# Minibinder mutations against an Actinomycetes hemerythrin domain-containing protein

The binder covers a helical surface of its target, a hemerythrin domain-containing protein from Actinomycetes, where small nonpolar side chains lie among charged and polar ones. It is a 63-residue minibinder with two helices. All structures and binding effects described here come from computation, not from measurement.

Target sequence: MTTATEQDVIDLLLAQHNQIKTMFAEVAAARGERRRELFNDLVRLLAVHEAAEEQVVHPAARSKAGDEVVEARLHEEDEAKHALSDLYDLGVDHPEFDTRLAALEKAVVDHATHEEQEEFLRLRQETSPERLHRMAGAVRAAEAITC

Starting binder sequence: MSEKEKKLKRFKEKASDIRDKIRENTKEYIDSEDNDDEFLKLLKGLFREYYKHLHDFIFKSKR

Predicted structure:
């Protein structure tokens, strides 16, 4: 392992996938006002993560992993936007929140697995370490957004 | 087209110019041999503008 690759875009995105999985578990375990706060944090993390995927990762991956693979990921990201908006409107105290949160979690985890297996592997194999480092810079720019 | 699909379409239309600028500038940044702080500052501003539209799509229906 080289020190230059510890900050590449794949390492960053994998860390974000783990952070998102952890936050789903935290929201699921919380109740009331604490759940609301954690869910809003999860929504913001997912939103900025997906913006980085849509604007930086998928464009770079298209020529390497193929149009069909990328279009499937983009569709999943559109569905996630709908689900986030629906869950936010529903509210964390609604009786159906737990069920809908679990469905969103499954979809997000499956989406992340597809990216890791089909896009991230190809990007790391077919993109220079220097370009992977620059891509990490662009992704960090996306995640620096506060609302 | 469903109401959900119309809402997402409006978001994409409102954000389309900014999305295009982000993709163009990201490609230039990645393809350049310079790690210019000016490009990163430009990208941060563009992403902030894009997120305003996404924020409205997700959160603003309550306010």
């Amino acid at each position: 392992m080289t020190t230059a690759t510890e900050q590449d875009v794949i390492d960053l995105l994998l860390a974000q996938h783990n952070q998102i999985k952890t936050m789903f578990a935290e929201v699921a375990a919380a109740r009331g006002e604490r759940r609301r706060e954690l869910f809003n944090d999860l929504v913001r993390l997912l939103a900025v993560h997906e913006a980085a995927e849509e604007q930086v990762v998928h464009p770079a991956a298209r020529s390497k992993a193929g149009d069909e693979v990328v279009e499937a990921r983009l569709h999943e990201e559109d569905e996630a936007k709908h689900a986030l908006s629906d869950l936010y409107d529903l509210g964390v105290d609604h009786p159906e929140f737990d069920t809908r949160l679990a469905a969103l979690e499954k979809a997000v985890v499956d989406h992340a697995t597809h990216e890791e297996q089909e896009e991230f592997l190809r990007l790391r194999q077919e993109t220079s370490p220097e370009r992977l480092h620059r891509m990490a810079g662009a992704v960090r720019a996306a995640e620096a957004i506060t609302c | 087209m469903s109401e959900k699909e119309k809402k997402l379409k409006r978001f994409k239309e409102k954000a389309s110019d900014i999305r295009d600028k982000i993709r163009e500038n990201t490609k230039e940044y990645i393809d350049s041999e310079d790690n210019d702080d000016e490009f990163l500052k430009l990208l941060k501003g563009l992403f902030r503008e894009y997120y305003k539209h996404l924020h409205d799509f997700i959160f603003k229906s309550k306010r």

Every mutation is in the binder, and each candidate is built on the best design so far and compared with it.

Candidate 1. Arg19→Ala shortens a first-helix side chain that rests against the target's Gln55. In simulations of the complex, the variant is predicted to bind more favorably than the starting design, and the mutation is carried forward. Ala19 only grazes Gln55, and the binder's Arg23 loses a hydrogen bond to the backbone of target Glu54. The contacts do not explain the gain, though a helix-favoring residue in place of a flexible one may help.

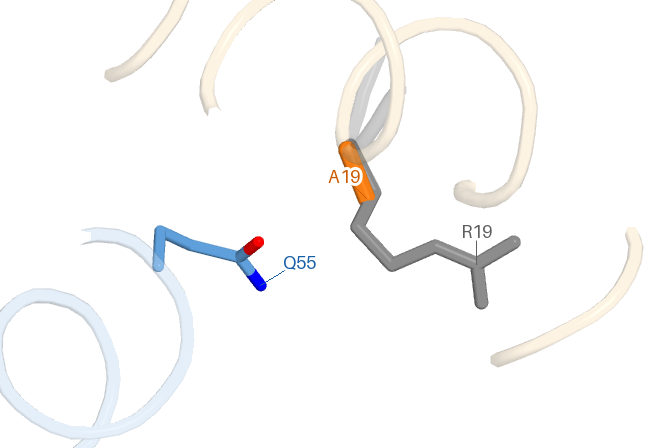
Arg19→Ala beside target Gln55, with the old side chain in gray, the new one in orange and target residues in blue. Here and below, any dashes link polar atoms that lie close in one sampled model; the description keeps to bonds found in a majority of the models.

Candidate 2. Phe59→Met changes a second-helix residue lying against the target's Val43 and Tyr88. Binding-wise, the variant is predicted to be unchanged, and it is not adopted. Methionine keeps the same partners, suggesting that this patch accepts a flexible nonpolar chain as readily as a ring.

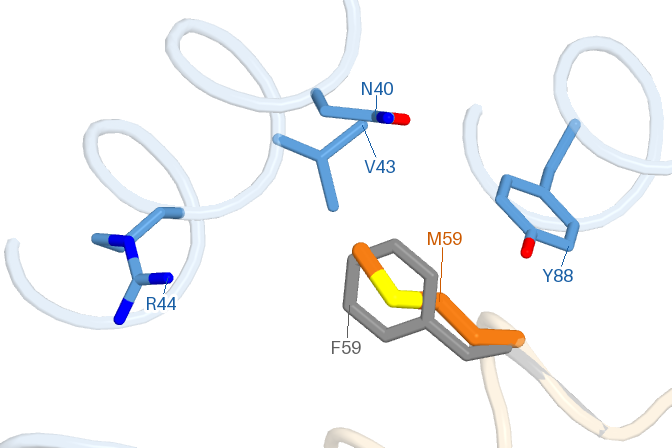
Phe59→Met with target Asn40, Val43, Arg44 and Tyr88.

Candidate 3. Lys62→Arg alters a tail residue with no steady target contact in the best design so far. Computationally, this binder performs comparably, so Lys62 stays. Arg62 meets the target's Tyr88 and makes a backbone hydrogen bond to Asp89, but contacts from a loose tail probably count for little.

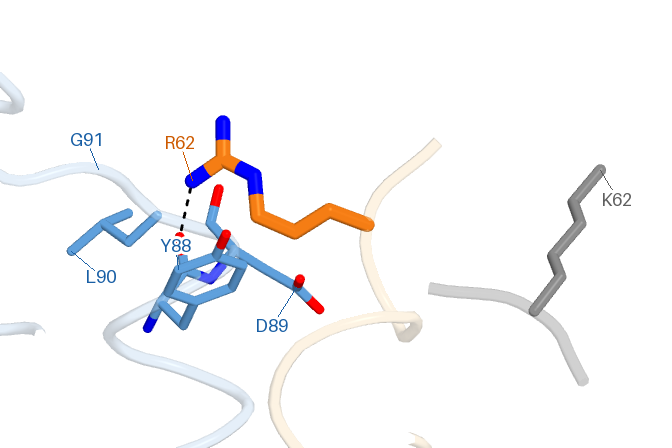
Lys62→Arg near target Tyr88 and Asp89, with the old binder laid onto the new pose.

Candidate 4. Lys4→Gln + Ile58→Leu replaces a first-helix lysine salt-bridged to the target's Asp86 and a second-helix isoleucine touching Val43 and Leu84. Put simply, the binder is expected to stick just as before, and neither mutation is kept. Gln4 hydrogen-bonds to Asp86 and touches His82, while Leu58 brushes the old partners and their neighbors. Both may be adequate stand-ins.

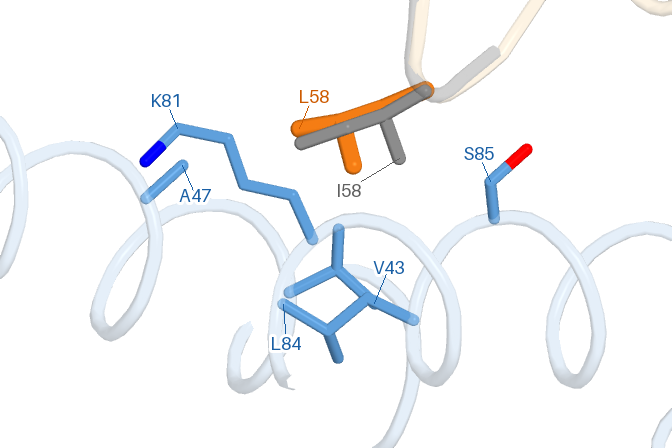
Ile58→Leu among target Val43, Ala47, Lys81, Leu84 and Ser85.

Candidate 5. Asp31→Gln removes a charge at the end of the first helix that pairs with the target's Arg131. In simulations, the variant is predicted to bind as favorably as the best design so far, which stands. Gln31 hardly reaches Arg131, so the salt bridge seems to contribute little, as is common for pairs exposed to water.

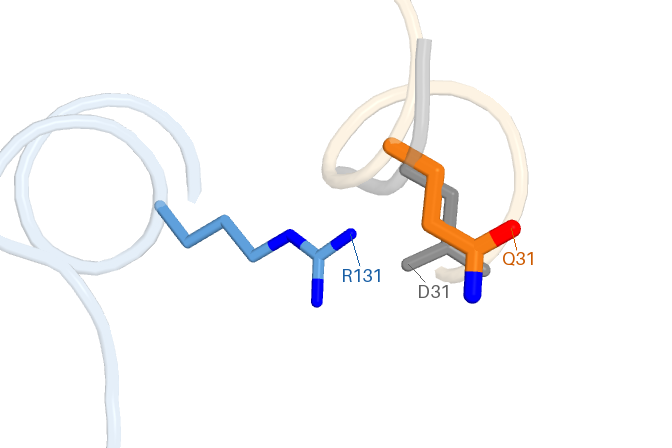
Asp31→Gln beside target Arg131.

Candidate 6. Phe47→Trp + Phe57→Val changes two second-helix rings. Phe47 sits among the target's Ala51, Gln55, Val56, Ala142 and Ile145, and Phe57 lies against Lys81. Predicted binding is severely impaired, and the pair is dropped. No reliable bound arrangement emerges. Tryptophan may be too large for its pocket, or valine too short to cover Lys81, but their effects cannot be separated.

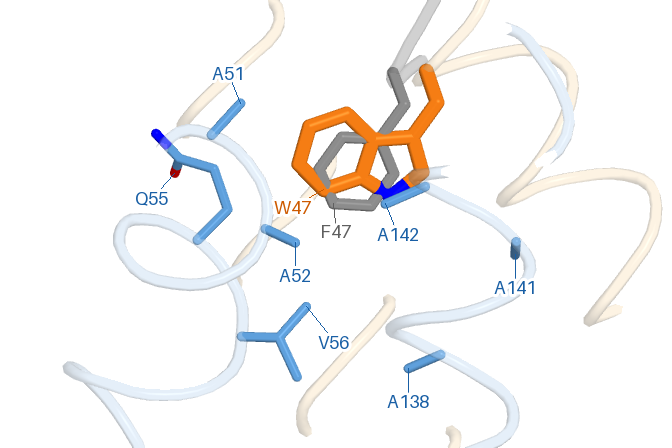
Phe47→Trp with target Ala51, Gln55, Val56 and Ala142.

Candidate 7. Lys4→Arg + Ala19→Val revisits the lysine paired with the target's Asp86 and the alanine grazing Gln55. Computationally, the variant matches the best design so far and does not replace it. Arg4 takes target Glu79 as its salt-bridge partner and touches His82, while Val19 restores contact with Gln55. Trading one acidic partner for another may be an even exchange, and the added contact brings no evident benefit.

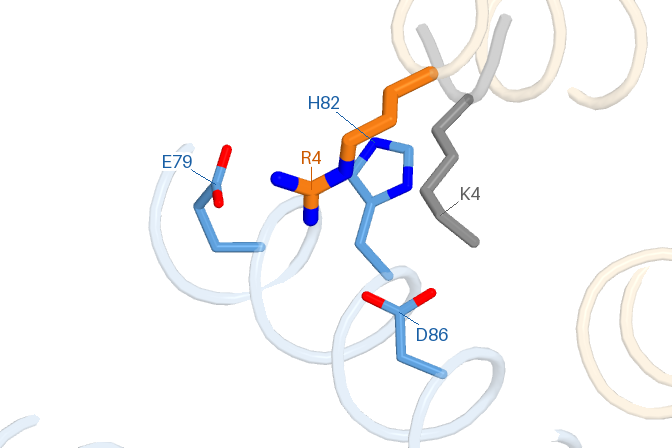
Lys4→Arg with target Glu79, His82 and Asp86.

Candidate 8. Lys4→Ile + Tyr50→Lys replaces the partner of the target's Asp86 and a second-helix tyrosine that covers Ala51 and hydrogen-bonds to Glu54 and Gln55. Put simply, the binder is predicted to stick far less tightly, and both mutations are discarded. The model cannot place it with confidence. Position 4 has tolerated other residues, which casts suspicion on losing Tyr50, but those were polar and isoleucine could also be responsible.

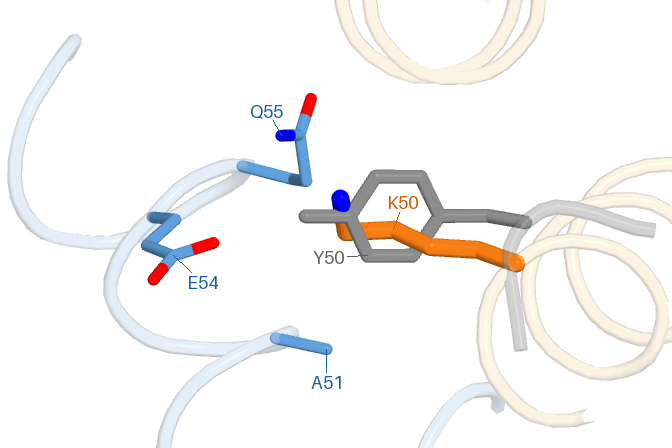
Tyr50→Lys with target Ala51, Glu54 and Gln55.

Candidate 9. Ile30→Val + Leu54→Phe changes a first-helix contact with the target's Arg131, Arg134 and Met135 and a second-helix contact with Ala47 and Lys81. The simulated complex is about as favorable as that of the best design so far, so neither is retained. Val30 keeps the same neighbors, while Phe54 touches Val43 and Ala47 and leaves Lys81. Both sites appear to allow some variation in nonpolar size.

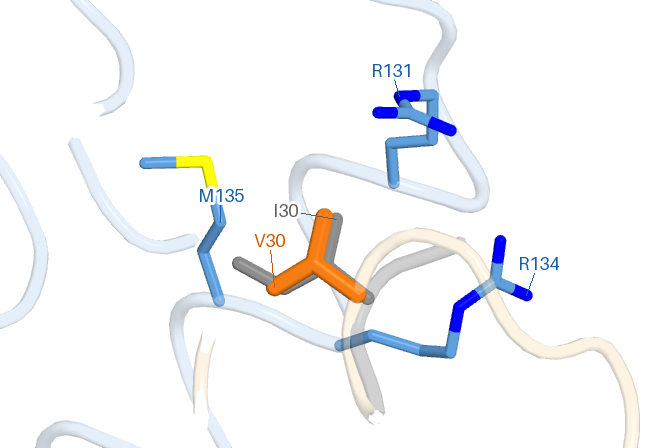
Ile30→Val with target Arg131, Arg134 and Met135.

Candidate 10. Lys7→Arg + Leu8→Tyr alters adjacent first-helix residues. Lys7 skims the target's Ser85, and Leu8 lies against Asp78 and His82. Binding-wise, the prediction is an improvement, and both are carried forward. Arg7 still only skims Ser85, whereas Tyr8 hydrogen-bonds to Asp78 and contacts Lys81 as well as His82. The binder's Lys4 also gains a hydrogen bond to target Ser85 and a salt bridge to Asp89. A ring with a polar tip plausibly suits this charged patch, although neither mutation is tested alone.

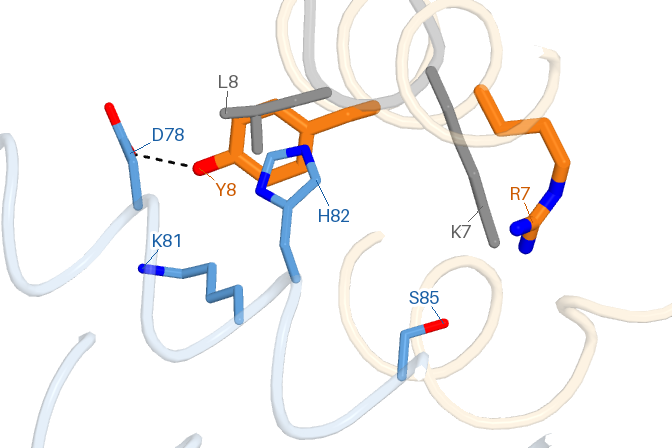
Lys7→Arg + Leu8→Tyr with target Asp78, Lys81, His82 and Ser85.

Candidate 11. Arg48→Tyr + Ser61→Tyr replaces a second-helix arginine touching the target's Ile145 and a tail serine hydrogen-bonded to Asp89. Computed binding is comparable to that of the best design so far, and the pair is set aside. Tyr48 still meets Ile145, while Tyr61 finds no lasting partner. The serine's hydrogen bond therefore looks dispensable.

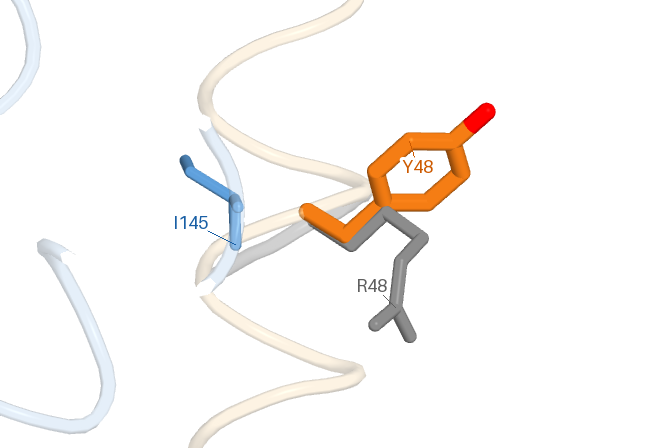
Arg48→Tyr beside target Ile145.

Candidate 12. Glu5→His + Phe47→Tyr changes a first-helix glutamate hydrogen-bonded to the target's His82 and the ring nestled among Ala51, Gln55, Ala141, Ala142 and Ile145. Put simply, the modelled binder sticks as tightly as before, and neither is adopted. His5 has no steady contact, and Tyr47 keeps those neighbors except Ile145. The pocket seems to accept a similar ring with an added hydroxyl.

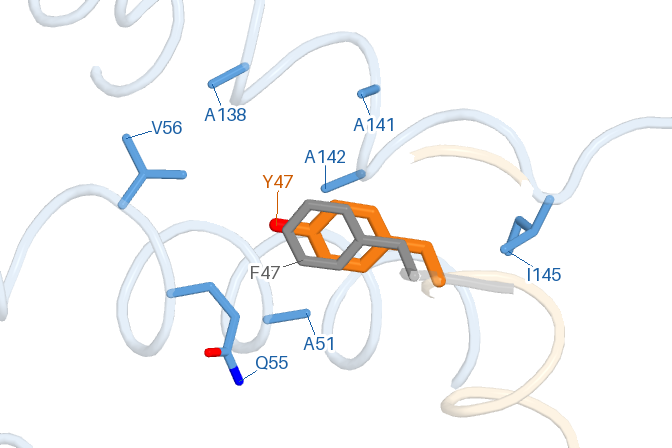
Phe47→Tyr with target Ala51, Gln55, Ala141, Ala142 and Ile145.

Candidate 13. Ile22→Phe + Phe57→His mutates a first-helix residue touching the target's Gln55 and the ring now spanning Lys81, His82 and Ser85. In simulations, the variant is predicted to bind far less favorably than the best design so far and is dropped. Its position on the target is uncertain, leaving no contacts to interpret. Crowding at position 22 and a more polar ring at 57 are both possible causes.

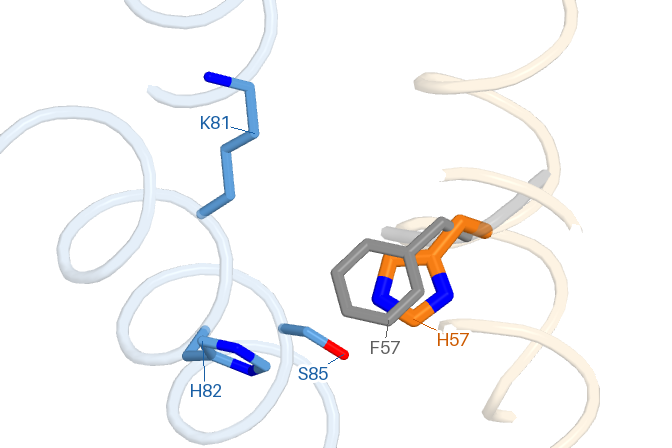
Phe57→His with target Lys81, His82 and Ser85.

Candidate 14. Ile22→Phe + Phe47→Met changes two residues that both touch the target's Gln55, the latter from its alanine-lined pocket. Binding-wise, the variant is predicted to be impaired, and it is not kept. Phe22 reaches target Val56 and Ala142, Met47 gives up Ala141 and Ile145, and the binder's Arg23 loses its hold on Gln55. The pocket may be less well filled. Phe22 also appears in candidate 13, whose larger loss hints at an additional cost from His57.

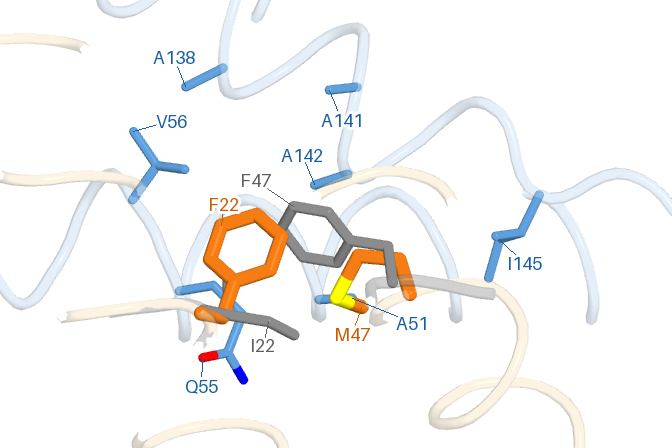
Ile22→Phe + Phe47→Met with target Ala51, Gln55, Val56, Ala141, Ala142 and Ile145.

Candidate 15. Arg23→Ile replaces a first-helix residue that hydrogen-bonds to the target's Gln55 and touches Pro59. The variant is computed to bind much like the best design so far, so Arg23 stays. Ile23 touches both residues without the hydrogen bond, and the binder's Asp36 gains a salt bridge to target Arg134. Nonpolar contact may suffice here, or the new bridge may compensate.

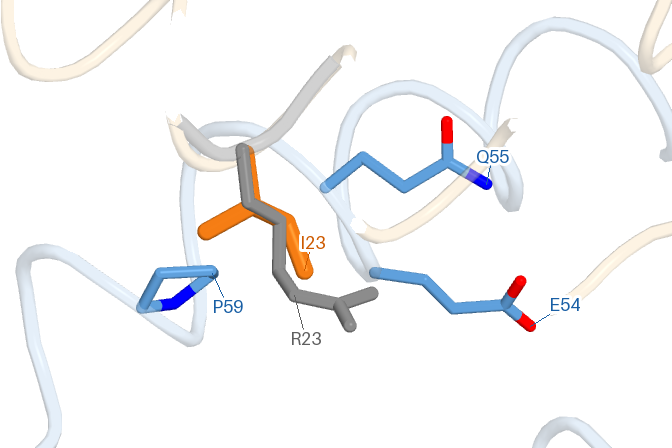
Arg23→Ile with target Glu54, Gln55 and Pro59.

Candidate 16. Tyr8→Arg + Lys44→Arg replaces the tyrosine engaging the target's Asp78, Lys81 and His82 and a second-helix lysine lying along Ala141 and Ala144. Put simply, the binder is expected to stick much less tightly, and both are discarded. Arg8 forms a salt bridge with Asp78 and keeps His82 but loses Lys81, while Arg44 keeps only Ala141. The bridge may be a poor substitute for the ring, especially beside positive Lys81, though the change at 44 could share the cost.

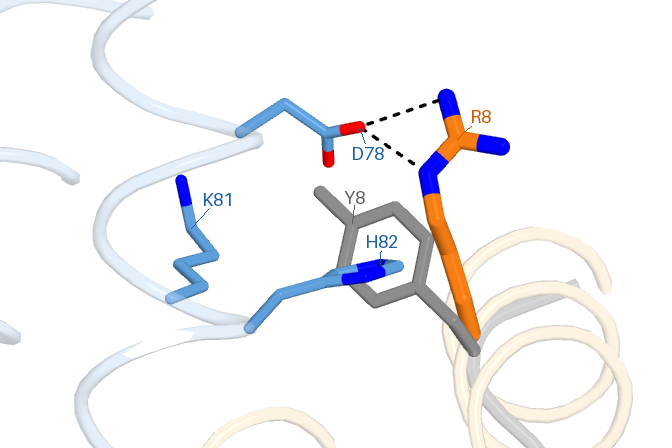
Tyr8→Arg with target Asp78, Lys81 and His82.

Candidate 17. Arg63→Gln changes the binder's C-terminal residue, which has no steady target contact. In simulations, the variant is expected to bind as favorably as the best design so far and is not adopted. Gln63 also stays clear of the target, consistent with a position outside the interface.

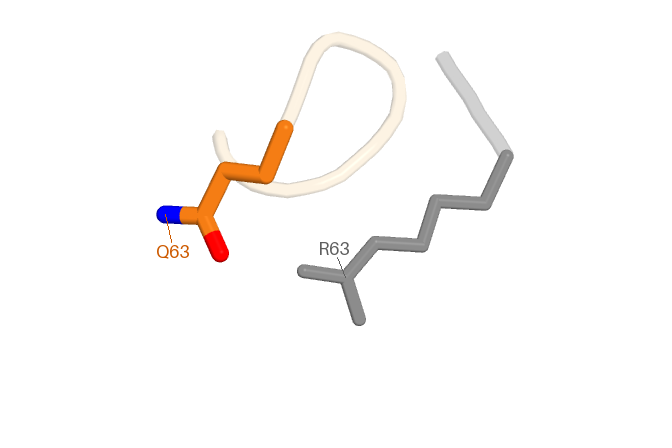
Arg63→Gln, with the old binder laid onto the new pose and no target residue close enough to draw.

Candidate 18. Tyr51→Asp + Phe59→Met replaces two second-helix rings. Tyr51 touches the target's Ala47, Val48, Ile145 and Thr146, and Phe59 touches Asn40, Val43, Arg44 and Tyr88. Predicted binding improves, and both are carried forward. Asp51 retains only Ile145, while Met59 leaves Arg44 and adds a backbone hydrogen bond to Tyr88. The binder's His55 now settles against target Val43, Arg44 and Ala47, perhaps because removing the tyrosine makes room. Phe59→Met alone was neutral in an earlier background, which points toward Asp51 or the combination without isolating either.

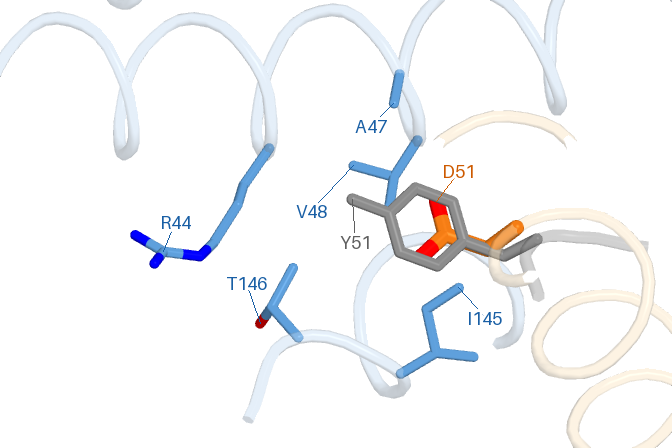
Tyr51→Asp with target Arg44, Ala47, Val48, Ile145 and Thr146.

Candidate 18 is the best design overall, carrying Lys7→Arg + Leu8→Tyr + Arg19→Ala + Tyr51→Asp + Phe59→Met. Its interface is modelled with confidence, and its predicted binding is far better than the starting design's.

Final binder sequence: MSEKEKRYKRFKEKASDIADKIRENTKEYIDSEDNDDEFLKLLKGLFREYDKHLHDFIMKSKR

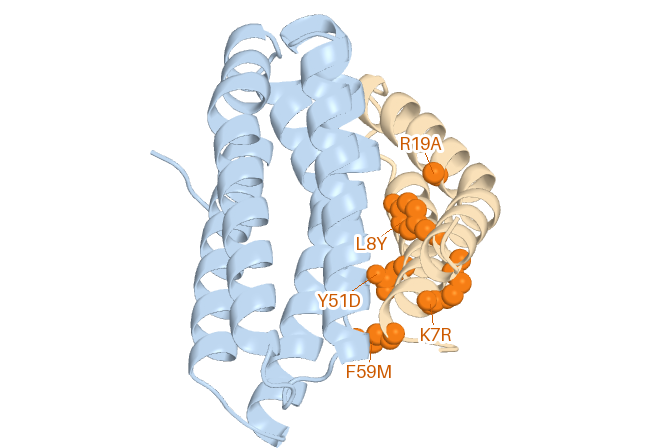
The whole final complex, with the target in pale blue, the binder in pale orange and side chains that differ from the start as orange spheres.

Against this target, the predictions favor aromatic residues at several binder positions: Tyr8 against the target's Asp78, Lys81 and His82, phenylalanine or tyrosine at 47 in the pocket by Ala51 and Ala142, Tyr50 by Glu54, and Phe57 over Lys81. This evidence comes from paired mutations, so each assignment is an inference. Nonpolar binder residues at 30, 54, 58 and 59 complete the interface with some latitude in shape, and position 4 accepts lysine, arginine or glutamine near the target's acidic residues.

The predictions also favor less bulk at binder positions 19 and, tentatively, 51. Added tail contacts bring no computed gain, and the salt bridge at 31 appears optional. The predictions argue against the combinations that put arginine at 8, phenylalanine at 22, tryptophan or methionine at 47, lysine at 50, or valine or histidine at 57.